The surface this binder covered on NusB, a transcription antitermination factor from Alphaproteobacteria, was a largely hydrophobic stretch of helices bordered by loops. Those loops offered exposed backbone for hydrogen bonding, more nonpolar side chains and a few acidic ones. The binder was a 63-residue minibinder with three helices.

Target sequence: MSRVTEEKQNKAQKPSAKARKTAARLLASQAVYQSSLNEQPLKDVAKEYLDHRIGMEVDGEELVAANKELFSRILTGIAENKSDIGHVVQANLKIDGKRTEPLIKAILMCAAYELFACHDTDKGIIINDYLNVAHAFFDQKEVNLMNGILDAVAKALRDN

Starting binder: QKFSYEDFKNPKFLVALEVFVIGNDMSEERAKEIIKKLDPEIIKIIEFRAKKSGNEELLEKLR

Structure prediction before any mutation:
Amino acid sequence: MSRVTEEKQNKAQKPSAKARKTAARLLASQAVYQSSLNEQPLKDVAKEYLDHRIGMEVDGEELVAANKELFSRILTGIAENKSDIGHVVQANLKIDGKRTEPLIKAILMCAAYELFACHDTDKGIIINDYLNVAHAFFDQKEVNLMNGILDAVAKALRDN
Amino acid sequence: QKFSYEDFKNPKFLVALEVFVIGNDMSEERAKEIIKKLDPEIIKIIEFRAKKSGNEELLEKLR
């Protein structure tokens, strides 16, 4: 078996830069969710994920290959701005429900932070990717609601 | 099906979620290798989410 064949297989197994950012957004959402349920400081959850979850193997394969820089940027940013980001999200929960699923709120918090601070990424890319994350957990009705909320947040934070 | 905090403690479930969100980027060969390692119930969950989101490309990789 040649070196070139092995290298091609290894490269084919690596996710794209885009996919690594999507995975980072998934893991950041999970970390915020965990922090909200356990009342763990978000910085401690972030360290747990960086030390033990990112790069995790299943049956000898490294399957969790999230972009560490983006993951850290999101979680540090939320930890430093939690009240402001939380208020932006709460202000845009326009439906008549006093309880928002904690995981929905976690996803919205991560997306809102990126809309607030990560102007190097287009708002459409941010919203789309967090809706893809939401599809892993929720039905179209919830995802449509989250889309409307994120559109409003982006209008407040990014528009023009 | 609603996810709970206990689901996030399962390493194979965490991998399934990553497969769902990045699966379109994976080669068919890589997707088949990963799918063989996942519990069938977890694959059914990924398939269900792919159907609900209209992700036909991922659905074909799961087969």
């Amino acid at each position: 078996m040649s070196r070139v064949t092995e290298e091609k297989q290894n490269k084919a197994q690596k996710p794209s830069a885009k996919a690594r950012k999507t995975a980072a957004r998934l893991l950041a959402s999970q970390a915020v969710y965990q922090s909200s349920l356990n009342e763990q400081p978000l910085k401690d959850v972030a360290k747990e994920y960086l030390d033990h979850r990112i790069g995790m193997e299943v049956d000898g394969e490294e399957l969790v290959a999230a972009n560490k820089e983006l993951f850290s940027r999101i979680l540090t940013g939320i930890a430093e701005n939690k009240s402001d980001i939380g208020h932006v999200v709460q202000a845009n929960l326009k439906i008549d429900g006093k309880r928002t699923e904690p995981l929905i709120k976690a996803i919205l918090m991560c997306a809102a932070y990126e809309l607030f601070a990560c102007h190097d990424t287009d708002k459409g890319i941010i919203i789309n990717d967090y809706l893809n994350v939401a599809h892993a957990f929720f039905d179209q009705k919830e995802v449509n609601l989250m889309n409307g909320i994120l559109d409003a947040v982006a209008k407040a934070l990014r528009d023009n | 099906q609603k996810f709970s905090y206990e689901d996030f403690k399962n390493p194979k479930f965490l991998v399934a979620l990553e497969v769902f969100v990045i699966g379109n980027d994976m080669s068919e060969e890589r997707a088949k290798e990963i799918i063989k390692k996942l519990d069938p119930e977890i694959i059914k969950i990924i398939e269900f989410r792919a159907k609900k989101s209209g992700n036909e490309e991922l659905l074909e990789k799961l087969r």

All structures here were modelled, so read every effect on binding as a prediction rather than a measurement.

At the start, the binder's N-terminal loop lay against target Y33, L37 and F137. Helix 1 ran across target A19, T22 and L26, helix 2 reached target E61 and L63, and helix 3 covered target H135 to D139. Each mutant was built on the running best and compared with it. Substitutions always refer to the binder, and NusB residues are marked as the target's.

E18Q+S53E seemed to diminish predicted affinity sharply. In helix 1, E18 had packed against target L63 and V64 and hydrogen bonded to the latter's backbone, while S53 in helix 3 had rested on target H135. The mutant could not be placed reliably on NusB, so there were no new contacts to inspect, and this result alone could not separate the two substitutions.

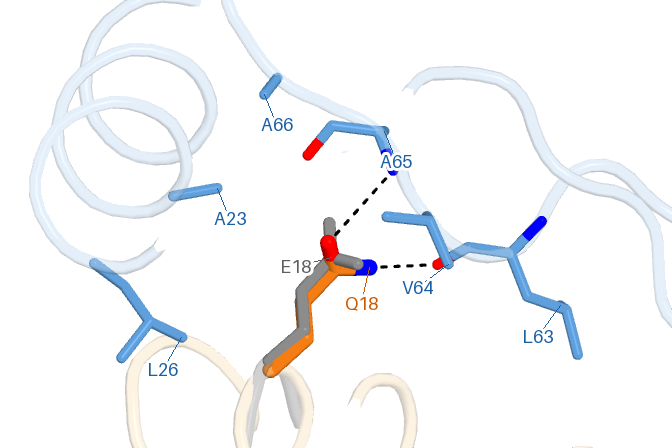
E18Q beside target L63, V64 and A66, with the old side chain in gray, the new one in orange and target residues in blue. Throughout, dashed lines are the polar contacts of just the one model drawn; the text follows the consensus of the predictions, so the two can differ.

For R49L, the computed verdict was strongly destabilizing for binding. R49 had tied helix 3 down through hydrogen bonds to the backbone of target H135 and F138, packing against target A136 and F138, and a salt bridge to target D139. Leucine can make none of those polar links, and no dependable pose emerged. The starting design probably relied on them.

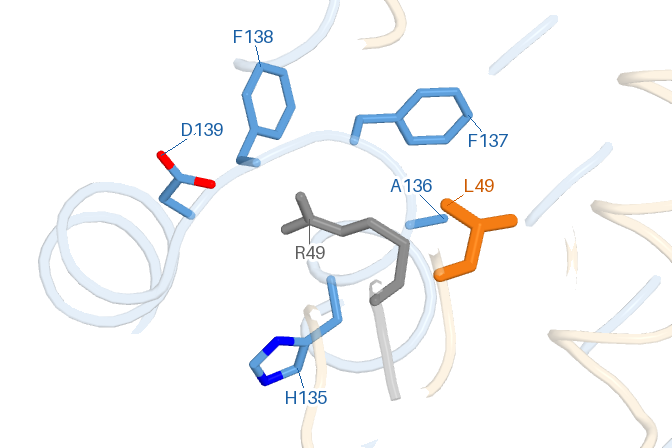
R49L beside the target stretch from H135 to D139.

F8Y+K37R was probably a worse binder, going by the prediction. In the N-terminal loop, F8 had nestled among target Q30, Y33, L103 and F137. Tyrosine kept the aromatic partners and gained a hydrogen bond from its backbone to target R53, but lost target Q30 and L103. In helix 2, R37 preserved the salt bridge to target E61 without the lysine's packing. Either loss could have mattered.

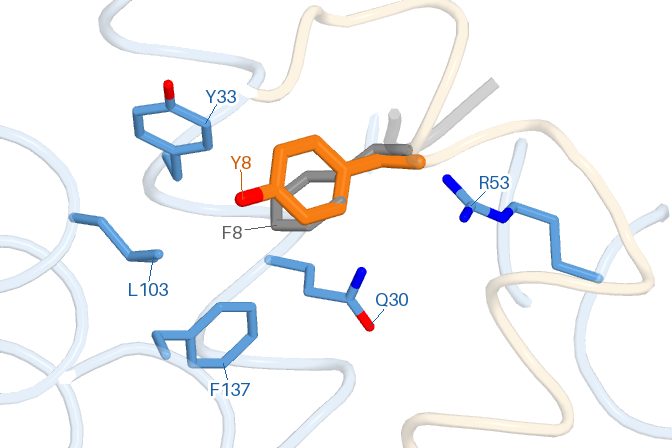
F8Y among target Q30, Y33, R53, L103 and F137.

R49N appeared to lower the modelled affinity. Asparagine only grazed target A136, presumably being too short to reproduce the arginine's network. The binder's K2 picked up contacts with target F137 and F138, but V21 lost its hold on target T22 and N132. A polar side chain alone was evidently no replacement for arginine.

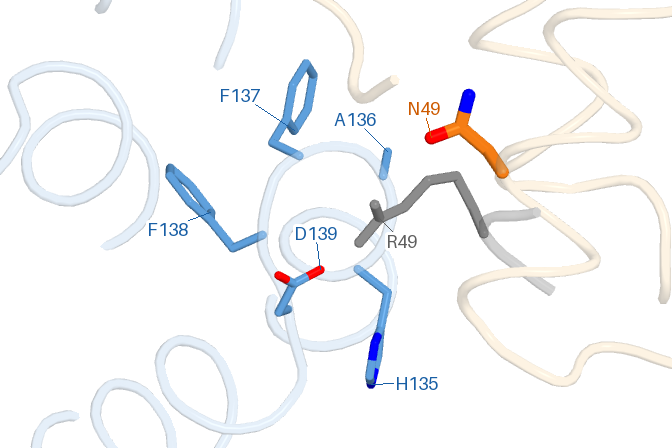
R49N next to target H135, A136, F138 and D139.

The next mutant was V21Q+D25Y, and the predicted verdict was strongly destabilizing. In helix 1, V21 had sat against target T22 and L26, and D25 had hydrogen bonded to both the side chain and backbone of target S16. No trustworthy pose was found. Glutamine may have crowded a tight spot, or tyrosine may have broken the aspartate's hydrogen bonds.

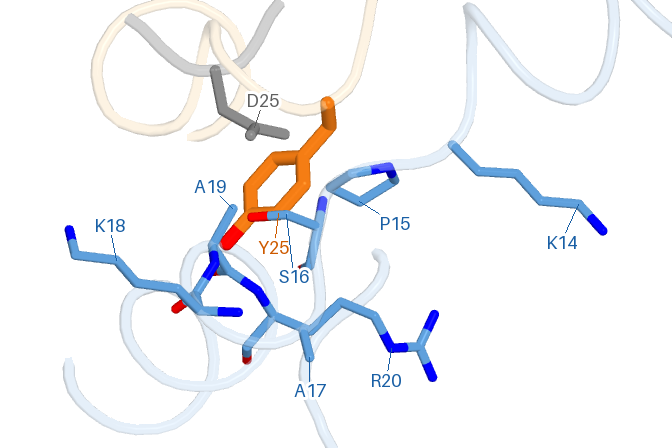
D25Y, laid onto the earlier design's pose, near target P15, S16 and A19.

L14S+E18Q came out of the modelling as probably a better binder, and it became the running best. L14 in helix 1 had only brushed target Q30 and M56, whereas serine settled against M56. Q18 gave up the hydrogen bond to target V64 but packed against target L26, L27 and V64. A neutral amide is plausibly easier to bury beside leucines than a carboxylate. Since E18Q had fared badly alongside S53E, the partner substitution mattered, though neither change here was isolated.

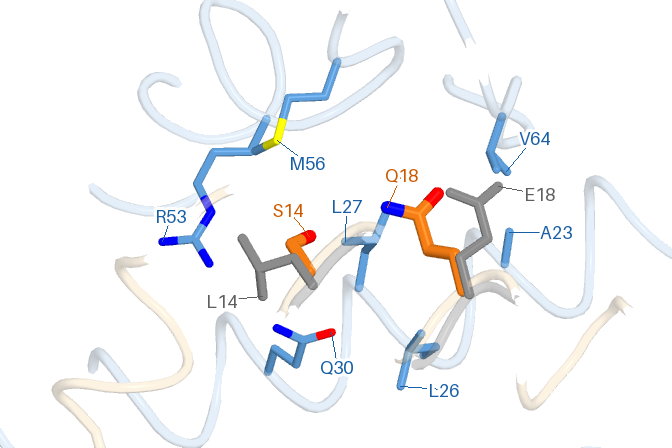
L14S and E18Q with target L26, L27, Q30, M56 and V64.

V21A+R49L seemed to enhance predicted affinity, and both substitutions were carried forward. A21 packed against target T22 and A23, letting go of target L26, N132 and V133, while L49 traded the arginine's polar network for nonpolar contact with target A136 and F137. The whole pose shifted, bringing Y5 onto target Y33 and F8 onto target L103, and taking F3 off target F137. R49L alone had been very damaging in the starting design. My inference is that the changes in helix 1 allowed a seating in which leucine fitted and the arginine was dispensable.

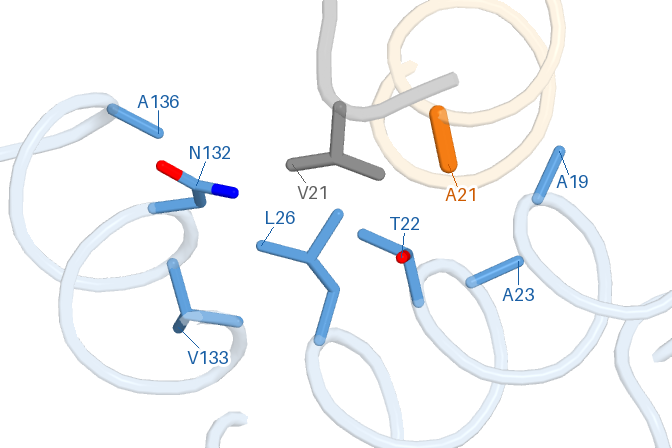
V21A with target T22, A23, L26, N132 and V133.

With L17A+S53A, the modelled verdict was destabilizing for binding. L17 had reached from helix 1 to target L26, L27, Q30 and F137, and alanine retained only L26. Position 53 still touched target H135. The hollow left at the center of the interface was the likelier cause, although the substitutions were not tested separately.

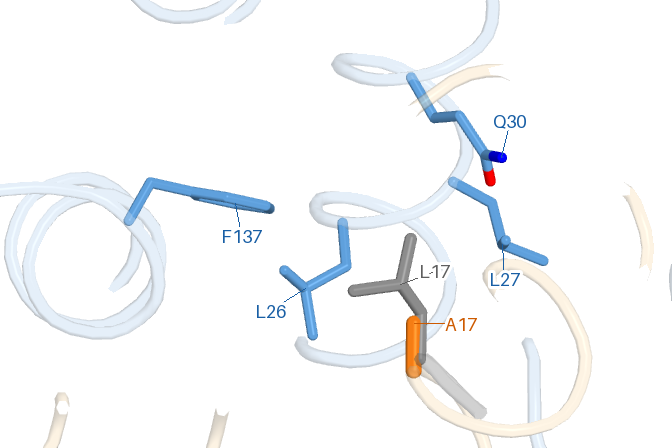
L17A facing target L26, L27, Q30 and F137.

F13L+F20L was probably a neutral change for predicted binding, and it was not kept. Both positions lay in helix 1. L13 made firmer contact with target Q30 than the phenylalanine had, while L20 only skimmed target A136, where F20 had packed against target L26 and A136. A small gain may have offset a small loss.

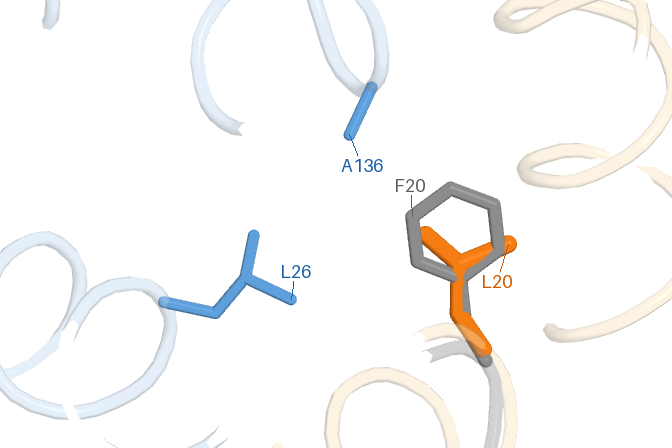
F20L beside target L26 and A136.

F8W+Q18N appeared to diminish computed affinity. Tryptophan kept the contacts of F8, although Y5 slipped off target Y33. In the shifted pose, Q18 had packed against target L27, I54, M56 and A66 and hydrogen bonded to the backbone of target R53 and A66. Asparagine, one methylene shorter, kept only the bond to target A66. That suggested reach mattered at position 18, without clearing the bulkier tryptophan.

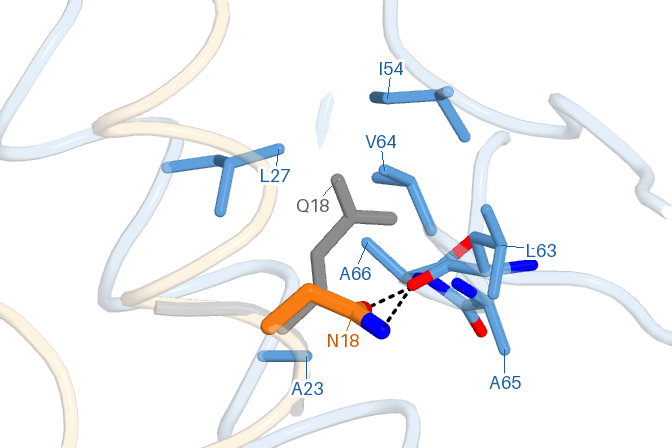
Q18N among target L27, I54, V64 and A66.

For V19Q, the predicted verdict was neutral for binding, and valine stayed. This helix 1 position exchanged packing against target M56 for a hydrogen bond to the backbone of target V64, while K52 lost contact with target A136. Because an amide has to shed water to form such a bond, the trade may simply have broken even.

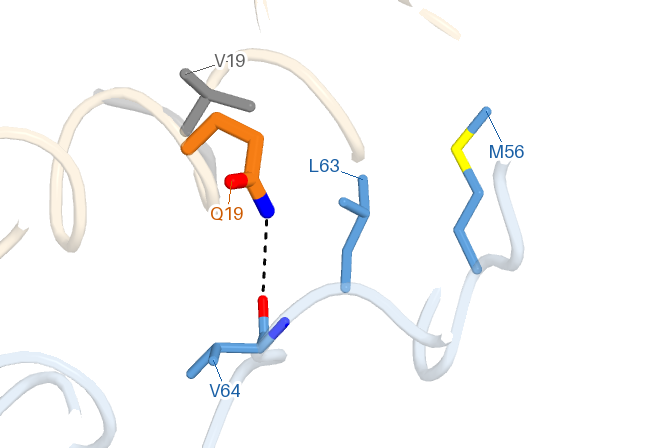
V19Q near target M56, L63 and V64.

S53T was modelled as probably a neutral change and was left behind. With its extra methyl group, threonine touched target A136 as well as H135, and K52 gained a hydrogen bond to the backbone of target F138. Meanwhile F20 came away from target L26 and A136, so contact seemed to be redistributed with little net benefit.

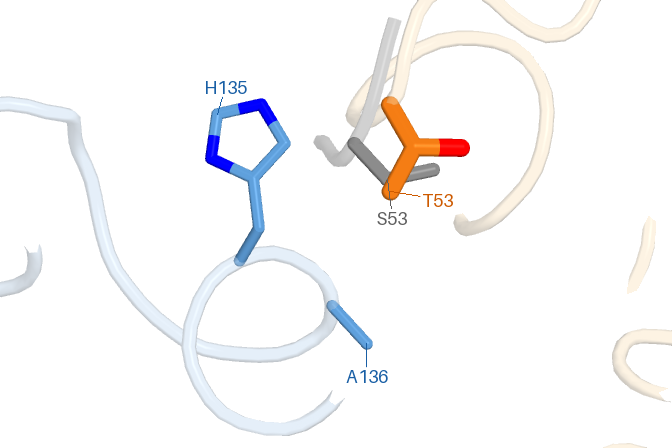
S53T against target H135 and A136.

K9P seemed to enhance predicted affinity and joined the running best. In the N-terminal loop, K9 had lain against target Q34 and N38, hydrogen bonding to the latter. Proline instead packed against target Y33, Q34 and L37, and the hydrogen bond from the binder backbone to target R53 survived. Its compact nonpolar ring probably suited the tyrosine and leucine there. Proline also restricts the backbone, which may have held the loop near its bound shape.

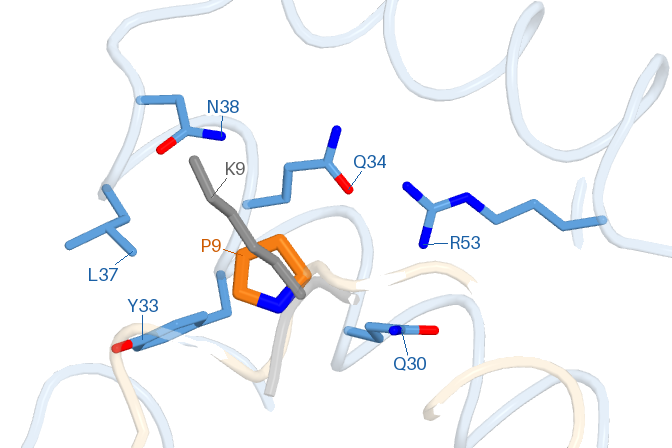
K9P with target Y33, Q34, L37, N38 and R53.

The next mutant, P9K+R30K, drew a computed verdict of destabilizing for binding. The restored lysine kept only the backbone's hydrogen bond to target R53, and the loop rearranged. Y5 moved toward target L37 and N38, and the backbone bonds from Y5 to target Y33 and from N10 to target Q30 disappeared. In helix 2, K30 maintained the salt bridge to target E61, which made losing proline the more likely explanation.

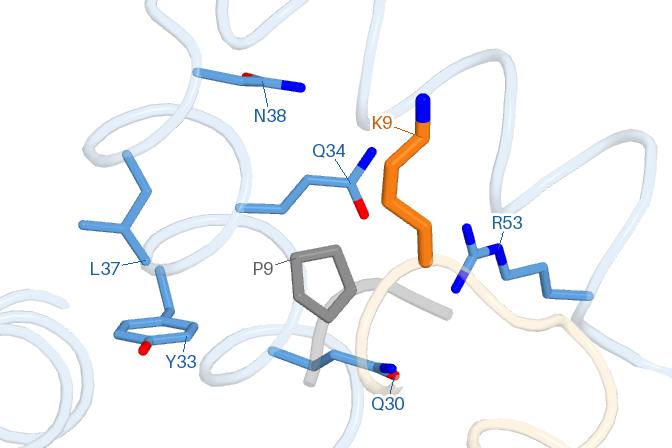
P9K near target Q30, Y33, L37 and R53.

I22L+F48V was probably neutral, according to the prediction, and neither substitution was retained. In helix 1, L22 kept the isoleucine's contacts with target P15, A19 and V64 and added target R20 and A65. In helix 3, F48 had hardly reached target A136, and valine made no consistent contact. The contacts did not explain why the extra packing brought no gain.

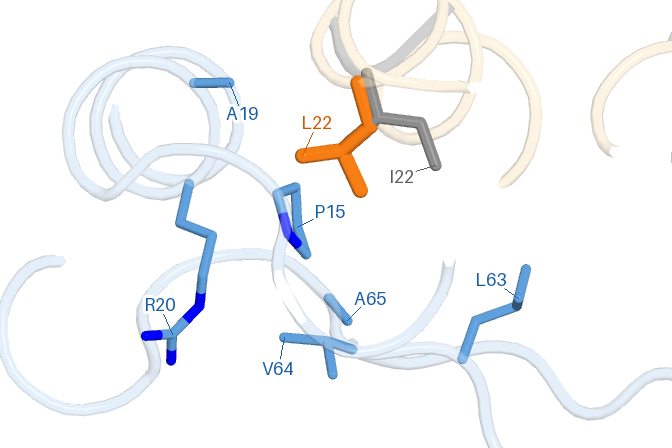
I22L among target P15, A19, R20, V64 and A65.

F8L+Q18L appeared to weaken modelled affinity. L8 kept the same partners as phenylalanine, although nearby N10 lost its backbone hydrogen bond to target Q30. L18 still packed against target L27 and A66 but could not hydrogen bond to the backbone of target R53 and A66. This pointed to a role for the glutamine's amide, though losing the aromatic ring at position 8 may also have cost something.

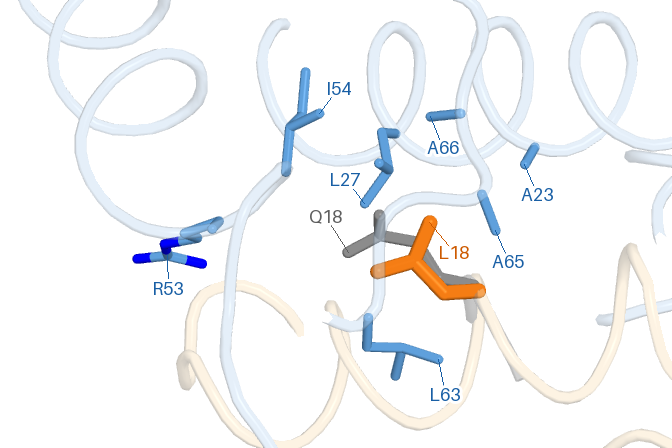
Q18L beside target L27, R53 and A66.

For L17V, the predicted verdict was strongly destabilizing for binding. Leucine had bridged target L26, L27, Q30 and F137, and with valine the binder had no convincing placement. Valine is shorter, branches at the beta carbon and is less comfortable in a helix, so it may have both underfilled the site and disturbed helix 1. This single substitution supported the earlier suspicion about L17A.

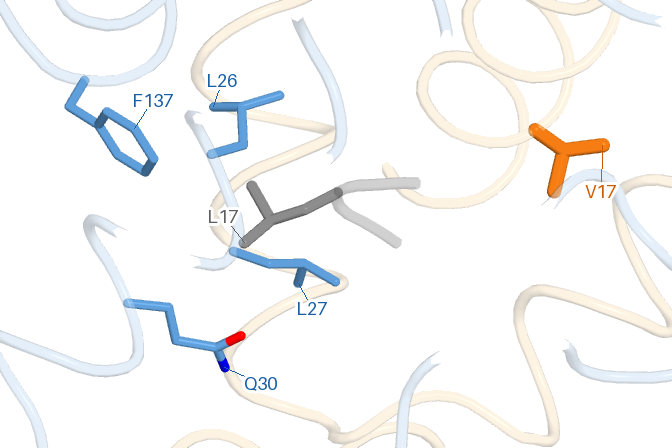
L17V, laid onto the earlier design's pose, facing target L26, L27, Q30 and F137.

V15I+Q18V was computed to be probably a worse binder. In helix 1, I15 touched target M56 just as valine had. V18 packed against target A23, L27, V64 and A65 but lacked the glutamine's hydrogen bonds, and neighboring L17 lost target L27 and F137. The new nonpolar contacts apparently did not make up for those losses.

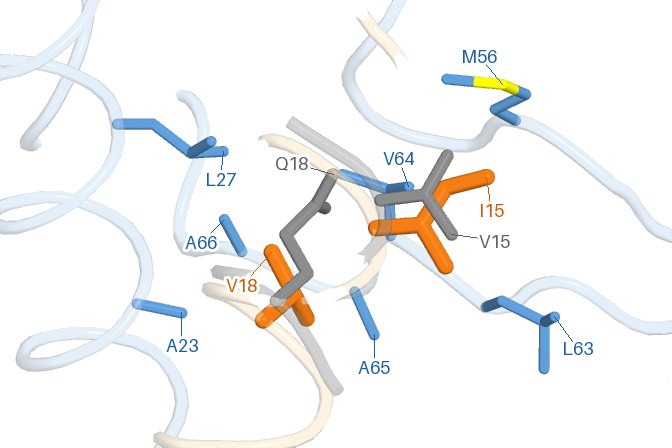
V15I and Q18V with target A23, L27, M56, V64 and A65.

P9L seemed to diminish predicted affinity. Leucine still touched target Y33 and Q34 but missed target L37, and L49 came off target F137. The backbone hydrogen bonds from Y5 to target Y33 and from N10 to target Q30 vanished, just as they had when lysine returned. Hydrophobicity alone therefore looked insufficient, and proline's effect on loop shape was the better explanation.

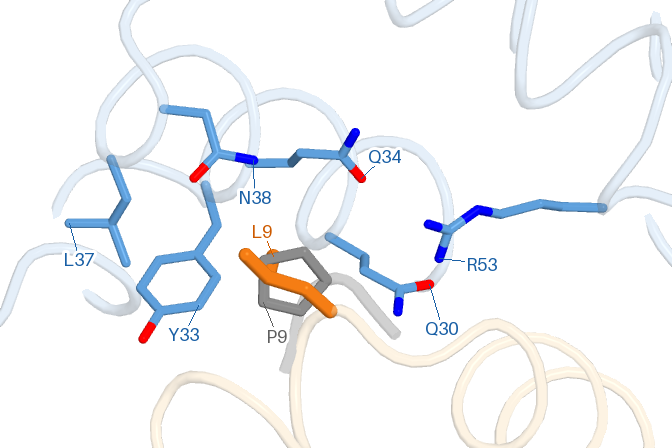
P9L beside target Q30, Y33, Q34 and L37.

The best design overall carried K9P+L14S+E18Q+V21A+R49L. It was predicted to bind far better than the starting design, and its interface was modelled with confidence.

Final binder: QKFSYEDFPNPKFSVALQVFAIGNDMSEERAKEIIKKLDPEIIKIIEFLAKKSGNEELLEKLR

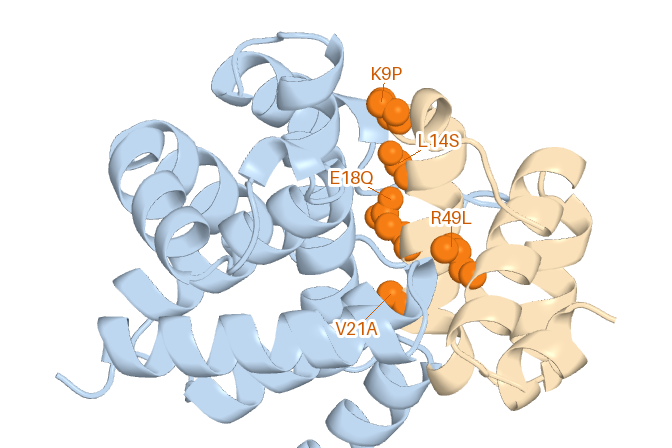
The final complex, with the target in pale blue, the binder in pale orange and the side chains that differ from the start as orange spheres.

For this face of NusB, the predictions favored a leucine at binder position 17, reaching target L26, L27, Q30 and F137, and a glutamine at 18, long enough to pack on target L27 while hydrogen bonding to the backbone of target R53 and A66. Small residues flanked them, with S14 bonding to target Q30 and R53 and A21 fitting against target T22 and A23, although each arrived as half of a pair. In the loop, the preference was for F8 among target Y33, L103 and F137, followed by a rigid P9. Leucine at 49 suited target A136 and F137 only in the remodelled binder, while the original favored arginine. Polar contacts lined the rim, with D25 at target S16, and R30, K37 and K52 opposite target E61, D59 and D139, respectively.

The substitutions tried at binder positions 13, 19, 20, 22 and 48, along with threonine at 53, made little predicted difference. What the predictions argued against was shortening L17 or replacing P9 and, less certainly because the evidence came from paired substitutions, changing F8, removing the reach or amide of Q18, adding bulk at 21 and 25, or placing an acid at 53.